# A minibinder against a DUF1285 domain-containing protein

Target sequence: MSIDRLLQQSEGSASIPPVDTWQPALSGEMDILIQEDGSWLHEGQPFARPAIAKLLSSLLRLDADGYCLVTPVECWRIAVVDRPFVVVEADFHDDAWWLKTQFDDVVRLDAEHPMRLTASPSGEMAPECAIRFGLAARLHRNVFYRLVEQARVQENSSGQSECQLYSAGSWHLLGQWSDSVPSEAP

Starting binder, 67 residues: QDDPLLEIFVSIFEYLLDRILERFPEHGDFPPELRDEIREFMEKFDDEDDYFEAFEEIRRRIARRYR

Here is the predicted structure of the unmutated complex.
């Protein structure tokens, strides 16, 4: 394999640097804000080239004190309103849902990339799917509605309704709500 | 120095080059003077669009040198 082909592969590859192995000192804060819809602002403006945000997204890491962009020698603190990724496409094939982020990261919804409910900035519970290194994606509104159309609704032991989606041999929670008094157990 | 985005682009490029050169040891190590030349080249640019174009141009130059 030639160097030219390796360079081309690293350009278009979903291959992510091993950001979890690097331990740089905190270099400072960087004026990047990842908005709730997954869009990036740098110094209050979108990048003119979307490919810049995609490249930087491969350097994302979640540390105990927040989100950062890391290289082998640098760690820059950034701001994320909710989650850094948003699933914008979903397709079902080979007994599983395949989810694609706004940066063309593709994961199979399964035990390695599970979906779970977590609090959104409004305080409402919303689904998120694990992508990599503790980073997660919300579902774009249109994807969420498509998945709900393919889901089943069942009651749990607490009397709450659950919206469950099948993928790769498991059922994943898309939503949960109460229809009755919470203290009434079956 | 005072531009975190420039520093990130330089560091990513150096990382990628080191990974590629490790797989082709017949091309030798990444020379230290080339790192300084890459930084100086990228520092001529004054916004993120220019940094990205410089990054892509440097990638093409390296591909030609180590083909």
């Amino acid at each position: 394999m030639s160097i030219d082909r390796l360079l081309q592969q690293s350009e278009g590859s979903a291959s992510i640097p091993p950001v979890d192995t690097w331990q740089p000192a905190l270099s400072g804060e960087m004026d990047i804000l990842i908005q709730e819809d997954g869009s990036w602002l740098h110094e209050g403006q979108p990048f003119a080239r979307p490919a810049i945000a995609k490249l930087l997204s491969s350097l994302l890491r979640l540390d105990a004190d927040g989100y950062c962009l890391v290289t082998p020698v640098e760690c820059w603190r950034i701001a994320v309103v909710d989650r850094p990724f948003v699933v914008v496409e979903a397709d079902f094939h080979d007994d599983a849902w395949w989810l694609k982020t706004q940066f063309d990261d593709v994961v199979r919804l399964d035990a390695e990339h599970p979906m779970r409910l977590t609090a959104s900035p409004s305080g409402e519970m919303a689904p998120e799917c694990a992508i990599r290194f503790g980073l997660a994606a919300r579902l774009h509104r249109n994807v969420f509605y498509r998945l709900v159309e393919q889901a089943r609704v069942q009651e749990n032991s607490s009397g709450q309704s659950e919206c469950q989606l099948y993928s790769a041999g498991s059922w994943h929670l898309l939503g949960q709500w109460s229809d009755s008094v919470p203290s009434e157990a079956p | 120095q005072d531009d975190p985005l420039l520093e990130i682009f330089v560091s990513i490029f150096e990382y990628l080059l080191d990974r590629i050169l490790e797989r082709f040891p017949e091309h030798g190590d990444f020379p230290p003077e080339l790192r300084d030349e890459i930084r100086e080249f990228m520092e001529k640019f004054d916004d993120e669009d220019d940094y990205f174009e410089a990054f892509e141009e440097i990638r093409r130059r390296i591909a030609r040198r180590y083909r």

The site combined a hydrophobic surface, including the target's Met30, Leu55, Leu56, Leu59, Leu69 and Trp76, with its N-terminal helix and the charged Glu11, Arg49 and Glu74. The binder met it mainly through its first and third helices.

Every structure and outcome here was computed, and none was measured in a laboratory. We compared each design with the reference, meaning the best design up to that point.

## Serine 11 to isoleucine, arginine 23 to alanine, phenylalanine 52 to leucine, alanine 63 to leucine

Modelled binding after these replacements moved sharply downward, and the binder could not be placed reliably. In its first helix, Ser11 had rested on the target's Thr71 and hydrogen-bonded to Glu74, which an isoleucine side chain cannot do. Its Phe52 had also been well engaged, while positions 23 and 63 were marginal. We could not single out a cause.

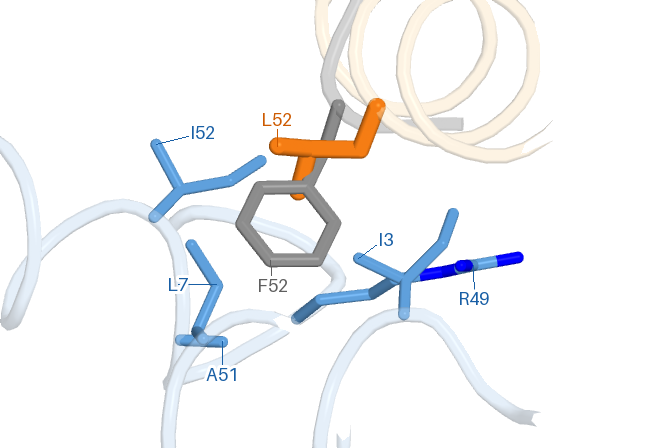
Phenylalanine 52 to leucine near the target's Arg49, Ala51 and Ile52, with the old side chain gray, the new one orange and target residues blue. Each close-up shows one of several predicted models, with close polar atoms joined by dashes; the description keeps to bonds found in a majority of the models.

## Phenylalanine 52 to leucine, arginine 67 to glutamine

Introducing this pair lowered the predicted affinity. In the third helix, leucine kept the ring's partners, the target's Arg49, Ala51 and Ile52, while the terminal glutamine only grazed Ile3. Nearby, the binder's Asp49 traded its salt bridge with the target's Arg49 for a backbone hydrogen bond to Ala48. The smaller leucine may have supported this patch less well.

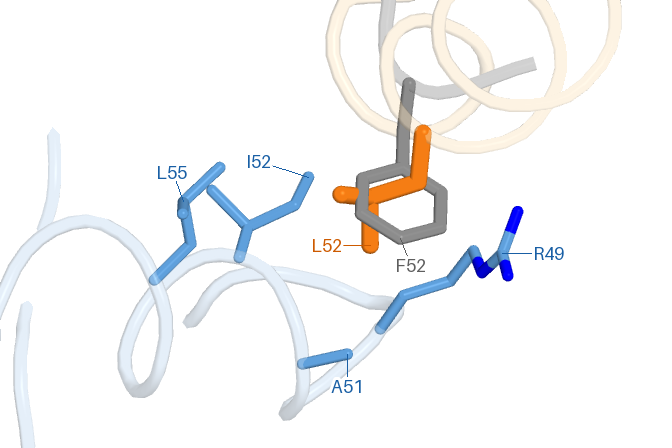
Phenylalanine 52 to leucine beside the target's Arg49, Ala51, Ile52 and Leu55.

## Phenylalanine 9 to isoleucine, leucine 16 to arginine, phenylalanine 52 to histidine, glutamate 53 to glutamine

Here the replacements lowered computed binding. Both phenylalanines had lain against the target's Ile52, but the binder's Ile9 hardly reached it and His52 had no lasting contact. Its Gln53 lost the salt bridge to the target's Arg49. The binder shifted, and the new contact between its Arg16 and the target's Leu55 apparently could not compensate.

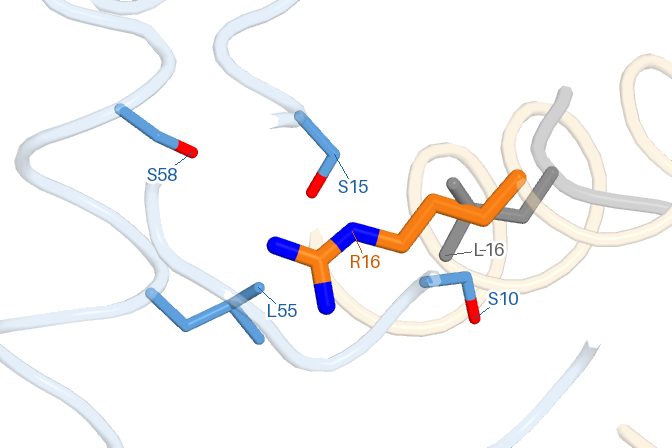
Leucine 16 to arginine with the target's Ser10, Ser15, Leu55 and Ser58.

## Glutamate 7 to arginine, arginine 59 to tyrosine

We tried these two, and binding held steady, per the model. The binder's Glu7 had faced a like charge in the target's Glu74, whereas arginine formed a salt bridge there and leaned on Trp76. Tyrosine gave up a salt bridge to the target's Glu11 and settled on Leu6 as the binder shifted. Gain and loss may have cancelled, and we kept the reference.

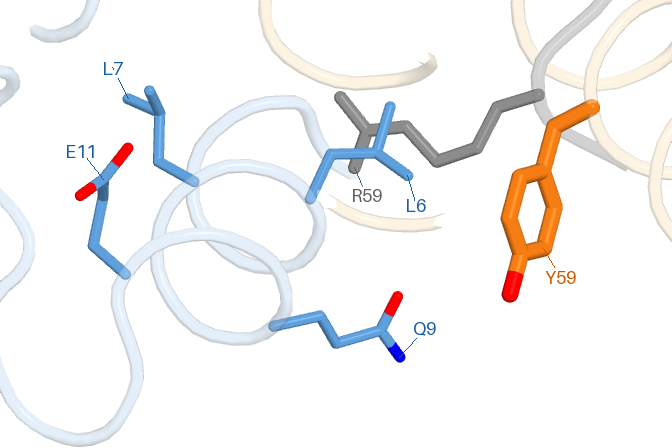
Arginine 59 to tyrosine near the target's Leu6, Leu7, Gln9 and Glu11.

## Glutamate 7 to glutamine, isoleucine 8 to alanine

Consider this pair: relative to the reference, predicted affinity was lowered. Glutamine removed the like charge and touched the target's Trp76. However, the binder's Ile8 had nestled among the target's Met30, Leu69, Thr71 and Trp76, and alanine only skimmed that surface in a shifted pose. The lost hydrophobic packing probably outweighed any electrostatic relief.

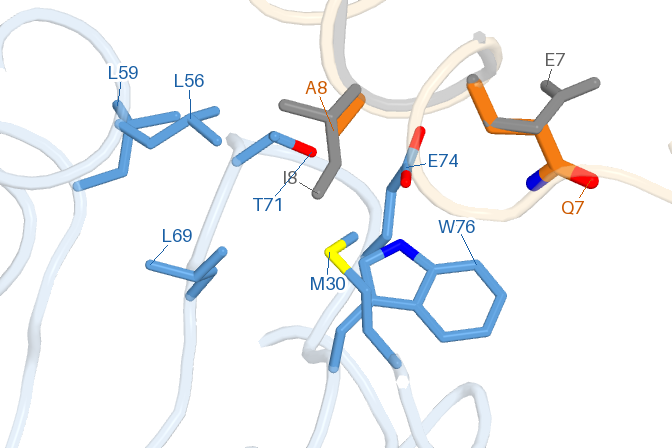
Isoleucine 8 to alanine and glutamate 7 to glutamine by the target's Met30, Leu69, Glu74 and Trp76.

## Serine 11 to threonine, glutamate 48 to aspartate

With these replacements, modelled binding came out weaker than for the reference, with no dependable pose. Threonine kept the hydroxyl but added a branch that may have crowded the target's Thr71. Aspartate shortened a side chain that had reached the target's Phe47 and Ile52. Either could have mattered.

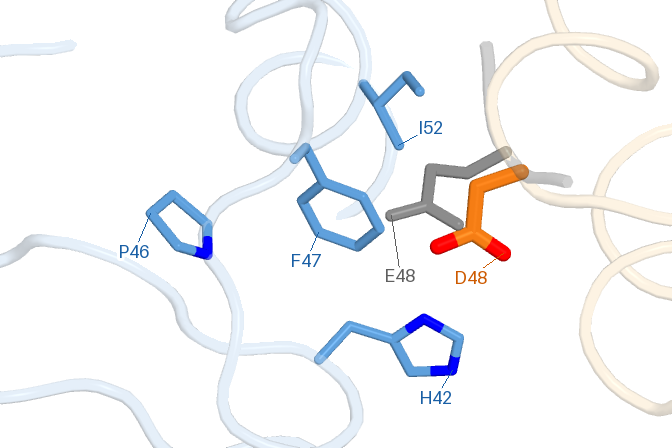
Glutamate 48 to aspartate near the target's His42, Phe47 and Ile52.

## Arginine 59 to lysine, tyrosine 66 to phenylalanine

Per the model, binding moved neither up nor down. Lysine preserved the salt bridge to the target's Glu11 but lost arginine's packing on Leu7, while phenylalanine sat more firmly on the target's Ile3. Similar chemistry seemed to serve equally well, and the reference stayed.

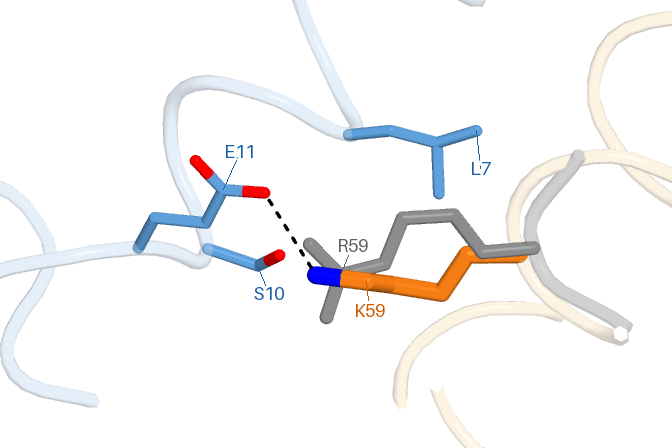
Arginine 59 to lysine beside the target's Leu7, Ser10 and Glu11.

## Aspartate 49 to asparagine, glutamate 53 to alanine

Introducing these replacements lowered the expected affinity. Both third-helix acids had formed salt bridges with the target's Arg49. The neutral asparagine merely brushed it and alanine made no stable contact, suggesting that this arginine favored at least one acidic partner.

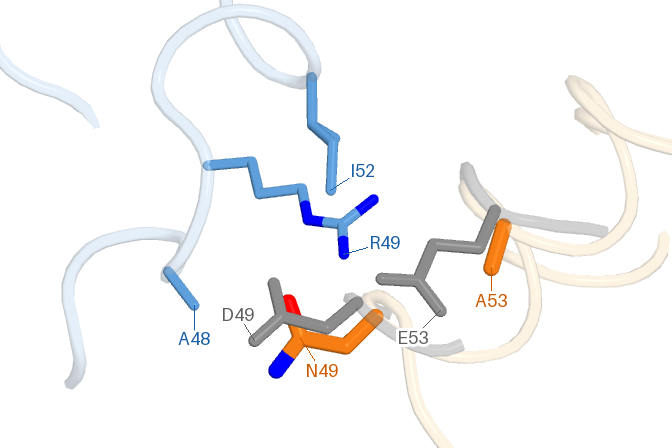
Aspartate 49 to asparagine and glutamate 53 to alanine near the target's Ala48, Arg49 and Ile52.

## Leucine 5 to methionine, arginine 19 to glutamate

Here the pair raised predicted binding. Methionine kept leucine's contacts with the target's Met30 and Leu56 and also reached His42 and Phe47, plausibly because its longer, flexible chain followed the surface better. The binder's position 19, previously unengaged, now lay on the target's Leu6. The credit could not be divided, and both replacements entered the reference.

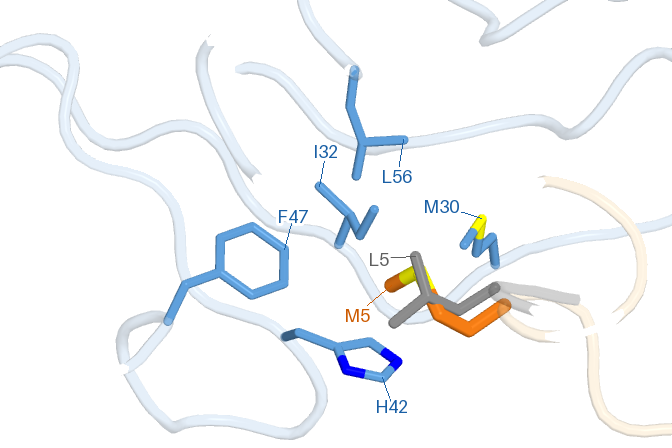
Leucine 5 to methionine among the target's Met30, His42, Phe47 and Leu56.

## Tyrosine 15 to phenylalanine, aspartate 49 to methionine, phenylalanine 52 to valine, arginine 59 to leucine

We tried these four, and computed binding dropped steeply, leaving no trustworthy placement. The binder's Tyr15, which had rested on the target's Pro17, Trp22 and Pro72, lost only its hydroxyl, and its Asp49 was by now peripheral. Valine, though, removed a broadly packed ring, and leucine could make neither arginine's salt bridge to the target's Glu11 nor its hydrogen bond to the Leu7 backbone. Several losses probably added up.

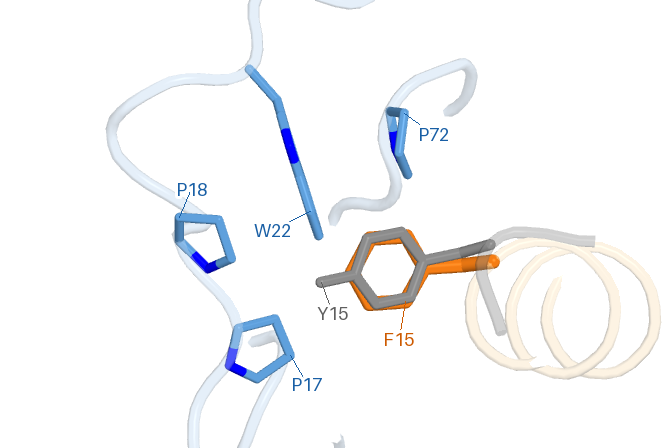
Tyrosine 15 to phenylalanine by the target's Pro17, Trp22 and Pro72.

## Glutamate 7 to lysine, glutamate 40 to arginine, phenylalanine 41 to aspartate, phenylalanine 45 to glutamate

Consider this set: relative to the reference, modelled affinity was raised. Lysine lay against the target's Glu74, presumably relieving repulsion, although no salt bridge appeared. The binder's Ser11 switched its hydrogen bond from the target's Glu74 to Thr71. The other three positions, in and just after the second helix, stayed off the interface but may have acted through the fold. All four were carried forward.

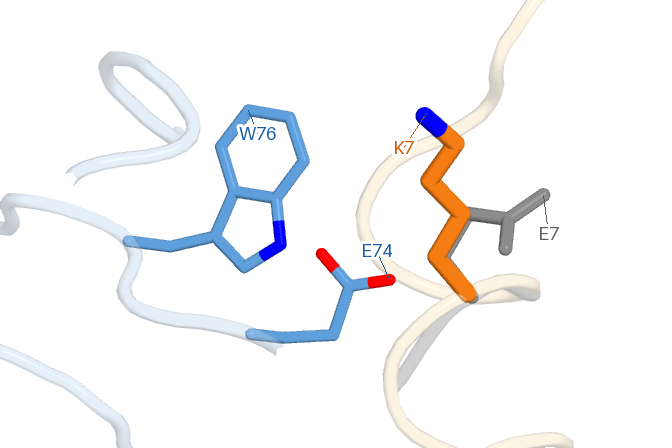
Glutamate 7 to lysine beside the target's Glu74 and Trp76.

## Isoleucine 8 to phenylalanine, isoleucine 20 to leucine

With this pair, predicted binding came out weaker than for the reference. The ring touched more of the target, including Leu56, Leu59 and Val70, but the binder's Lys7 left the target's Glu74, and position 20 lost the target's Leu6. The ring may have been too bulky; more contact did not guarantee a better design.

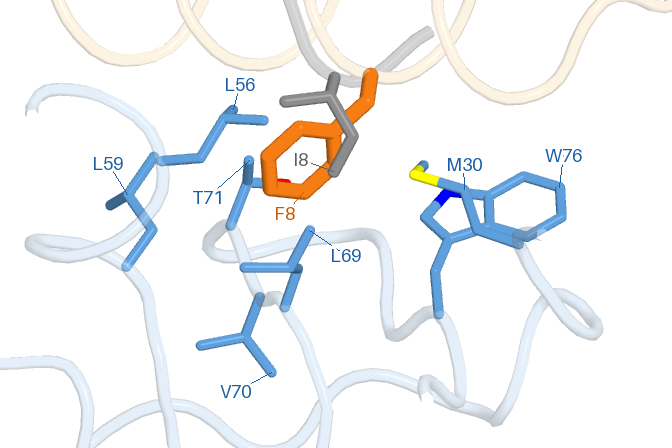
Isoleucine 8 to phenylalanine among the target's Met30, Leu56, Leu59, Leu69 and Trp76.

## Isoleucine 38 to phenylalanine, arginine 61 to tyrosine

Per the model, binding moved upward. These positions, in the second and third helices, made no lasting target contact before or after, so the interface did not explain the result. The aromatic rings may have steadied the binder's own fold. Both joined the reference.

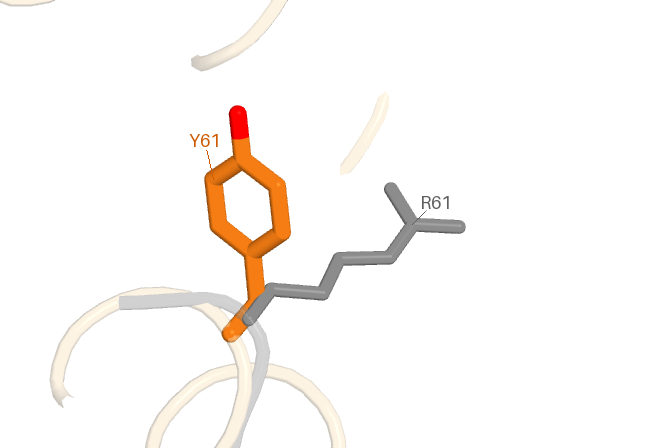
Arginine 61 to tyrosine, with no target residue close enough to be drawn.

## Tyrosine 15 to asparagine, aspartate 49 to threonine, arginine 59 to isoleucine, tyrosine 66 to glutamine

Introducing these four greatly lowered the computed affinity. Asparagine kept the target's Pro72 but lost Trp22, and glutamine let go of its Ile3. Isoleucine exchanged the hydrogen bond to the target's Leu7 backbone for packing on Leu6 and Ser10, while threonine remained peripheral. Small polar side chains probably could not replace the two rings, though no replacement was isolated.

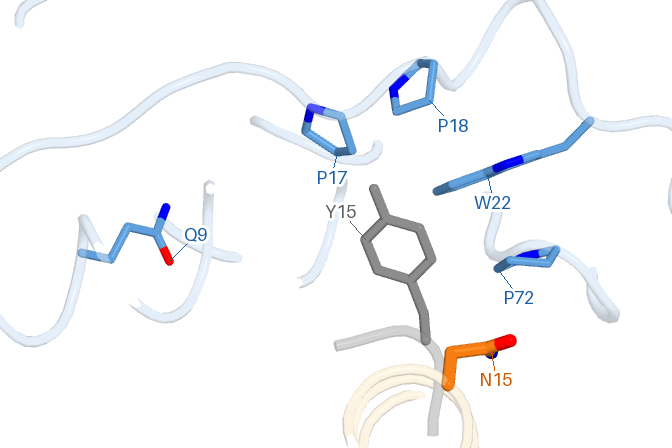
Tyrosine 15 to asparagine near the target's Pro17, Trp22 and Pro72.

## Serine 11 to phenylalanine, arginine 59 to glycine

Here the replacements severely lowered predicted binding. Phenylalanine gave up the hydrogen bond to the target's Thr71 and reached Trp22 and Pro72, which the binder's Tyr15 lost as the pose shifted. This again suggested limited room at position 11. Glycine also removed the hydrogen bond to the target's Leu7 and may have loosened the third helix.

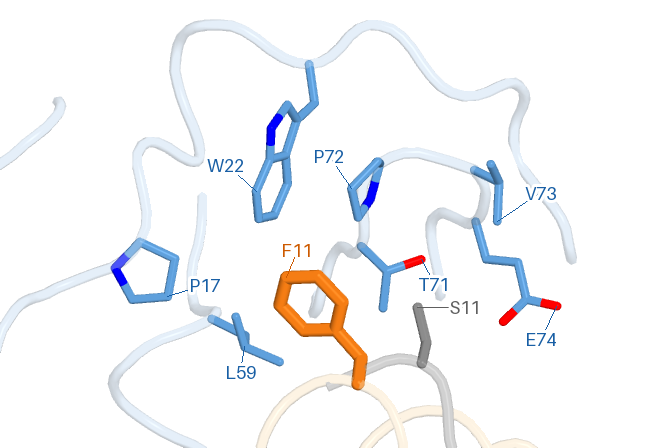
Serine 11 to phenylalanine among the target's Trp22, Leu59, Thr71 and Pro72.

## Isoleucine 8 to leucine, phenylalanine 24 to histidine

We tried this pair, and binding dropped, per the model. Leucine exchanged the target's Trp76 for Leu56, and the binder's Lys7 again left the target's Glu74. In the binder's loop, the more polar histidine lost phenylalanine's hold on the target's Ser2 and Ile3. Both shape and hydrophobicity may have mattered.

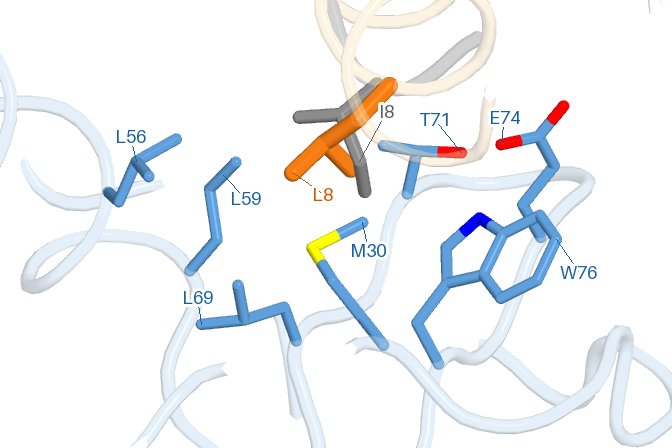
Isoleucine 8 to leucine near the target's Met30, Leu56, Leu69 and Trp76.

## Arginine 35 to methionine, lysine 44 to proline

Consider these replacements: relative to the reference, expected affinity was lowered. Neither second-helix position engaged the target before or after, and a few contacts were even gained elsewhere, so contacts offered no explanation. Proline, which lacks a backbone amide hydrogen, may have disturbed the helix.

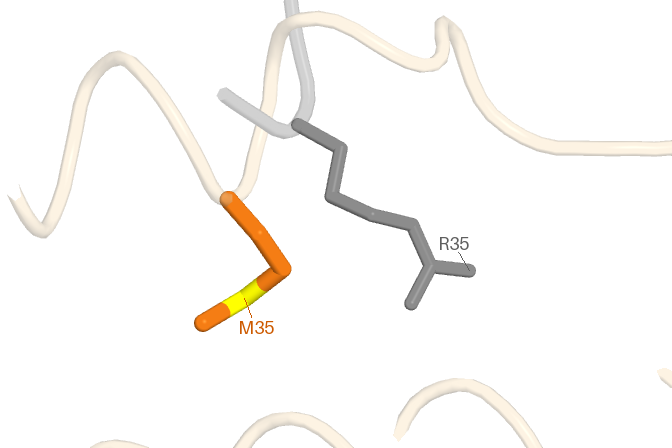
Arginine 35 to methionine, with no target residue near enough to be shown.

## The final design and what the target favored

The best design was the reference formed by isoleucine 38 to phenylalanine and arginine 61 to tyrosine. It also carried Met5, Lys7, Glu19, Arg40, Asp41 and Glu45, and was predicted to bind far better than the start, with a confidently modelled interface.

Final sequence: QDDPMLKIFVSIFEYLLDEILERFPEHGDFPPELRDEFRRDMEKEDDEDDYFEAFEEIRRYIARRYR

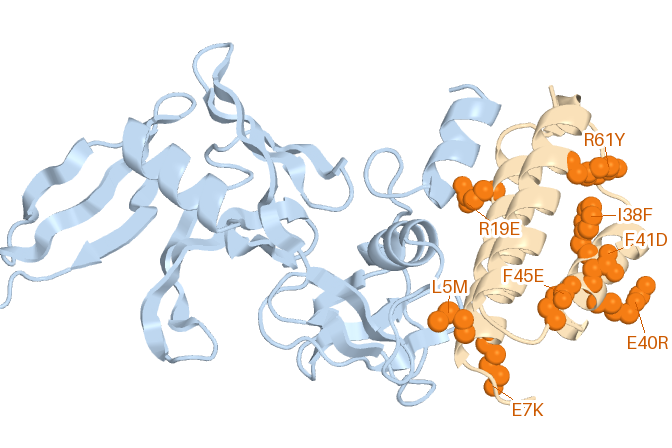
The final complex, with the target pale blue, the binder pale orange and side chains that differ from the start as orange spheres.

Because replacements always came in groups, each lesson was an inference. On the binder's first helix, the predictions favored a flexible hydrophobe at position 5, isoleucine at 8 against the target's Met30, Leu69 and Trp76, and a positive charge at 7 facing its Glu74. They favored a small serine at 11, hydrogen-bonded to the target's Thr71, and aromatic rings at 9, 15 and 24, against its Leu55, Trp22 and Ile3 respectively.

On the third helix, they favored glutamate at 48, phenylalanine at 52 over the target's Ile52, an acid at 53 for its Arg49, and a ring at 66 for its Ile3. Position 59 did best with arginine, with lysine and tyrosine tolerated in their pairings. The predictions argued against enlarging Ser11, reshaping Ile8, shrinking the interface rings, placing an aliphatic residue or glycine at 59, or putting proline in the second helix.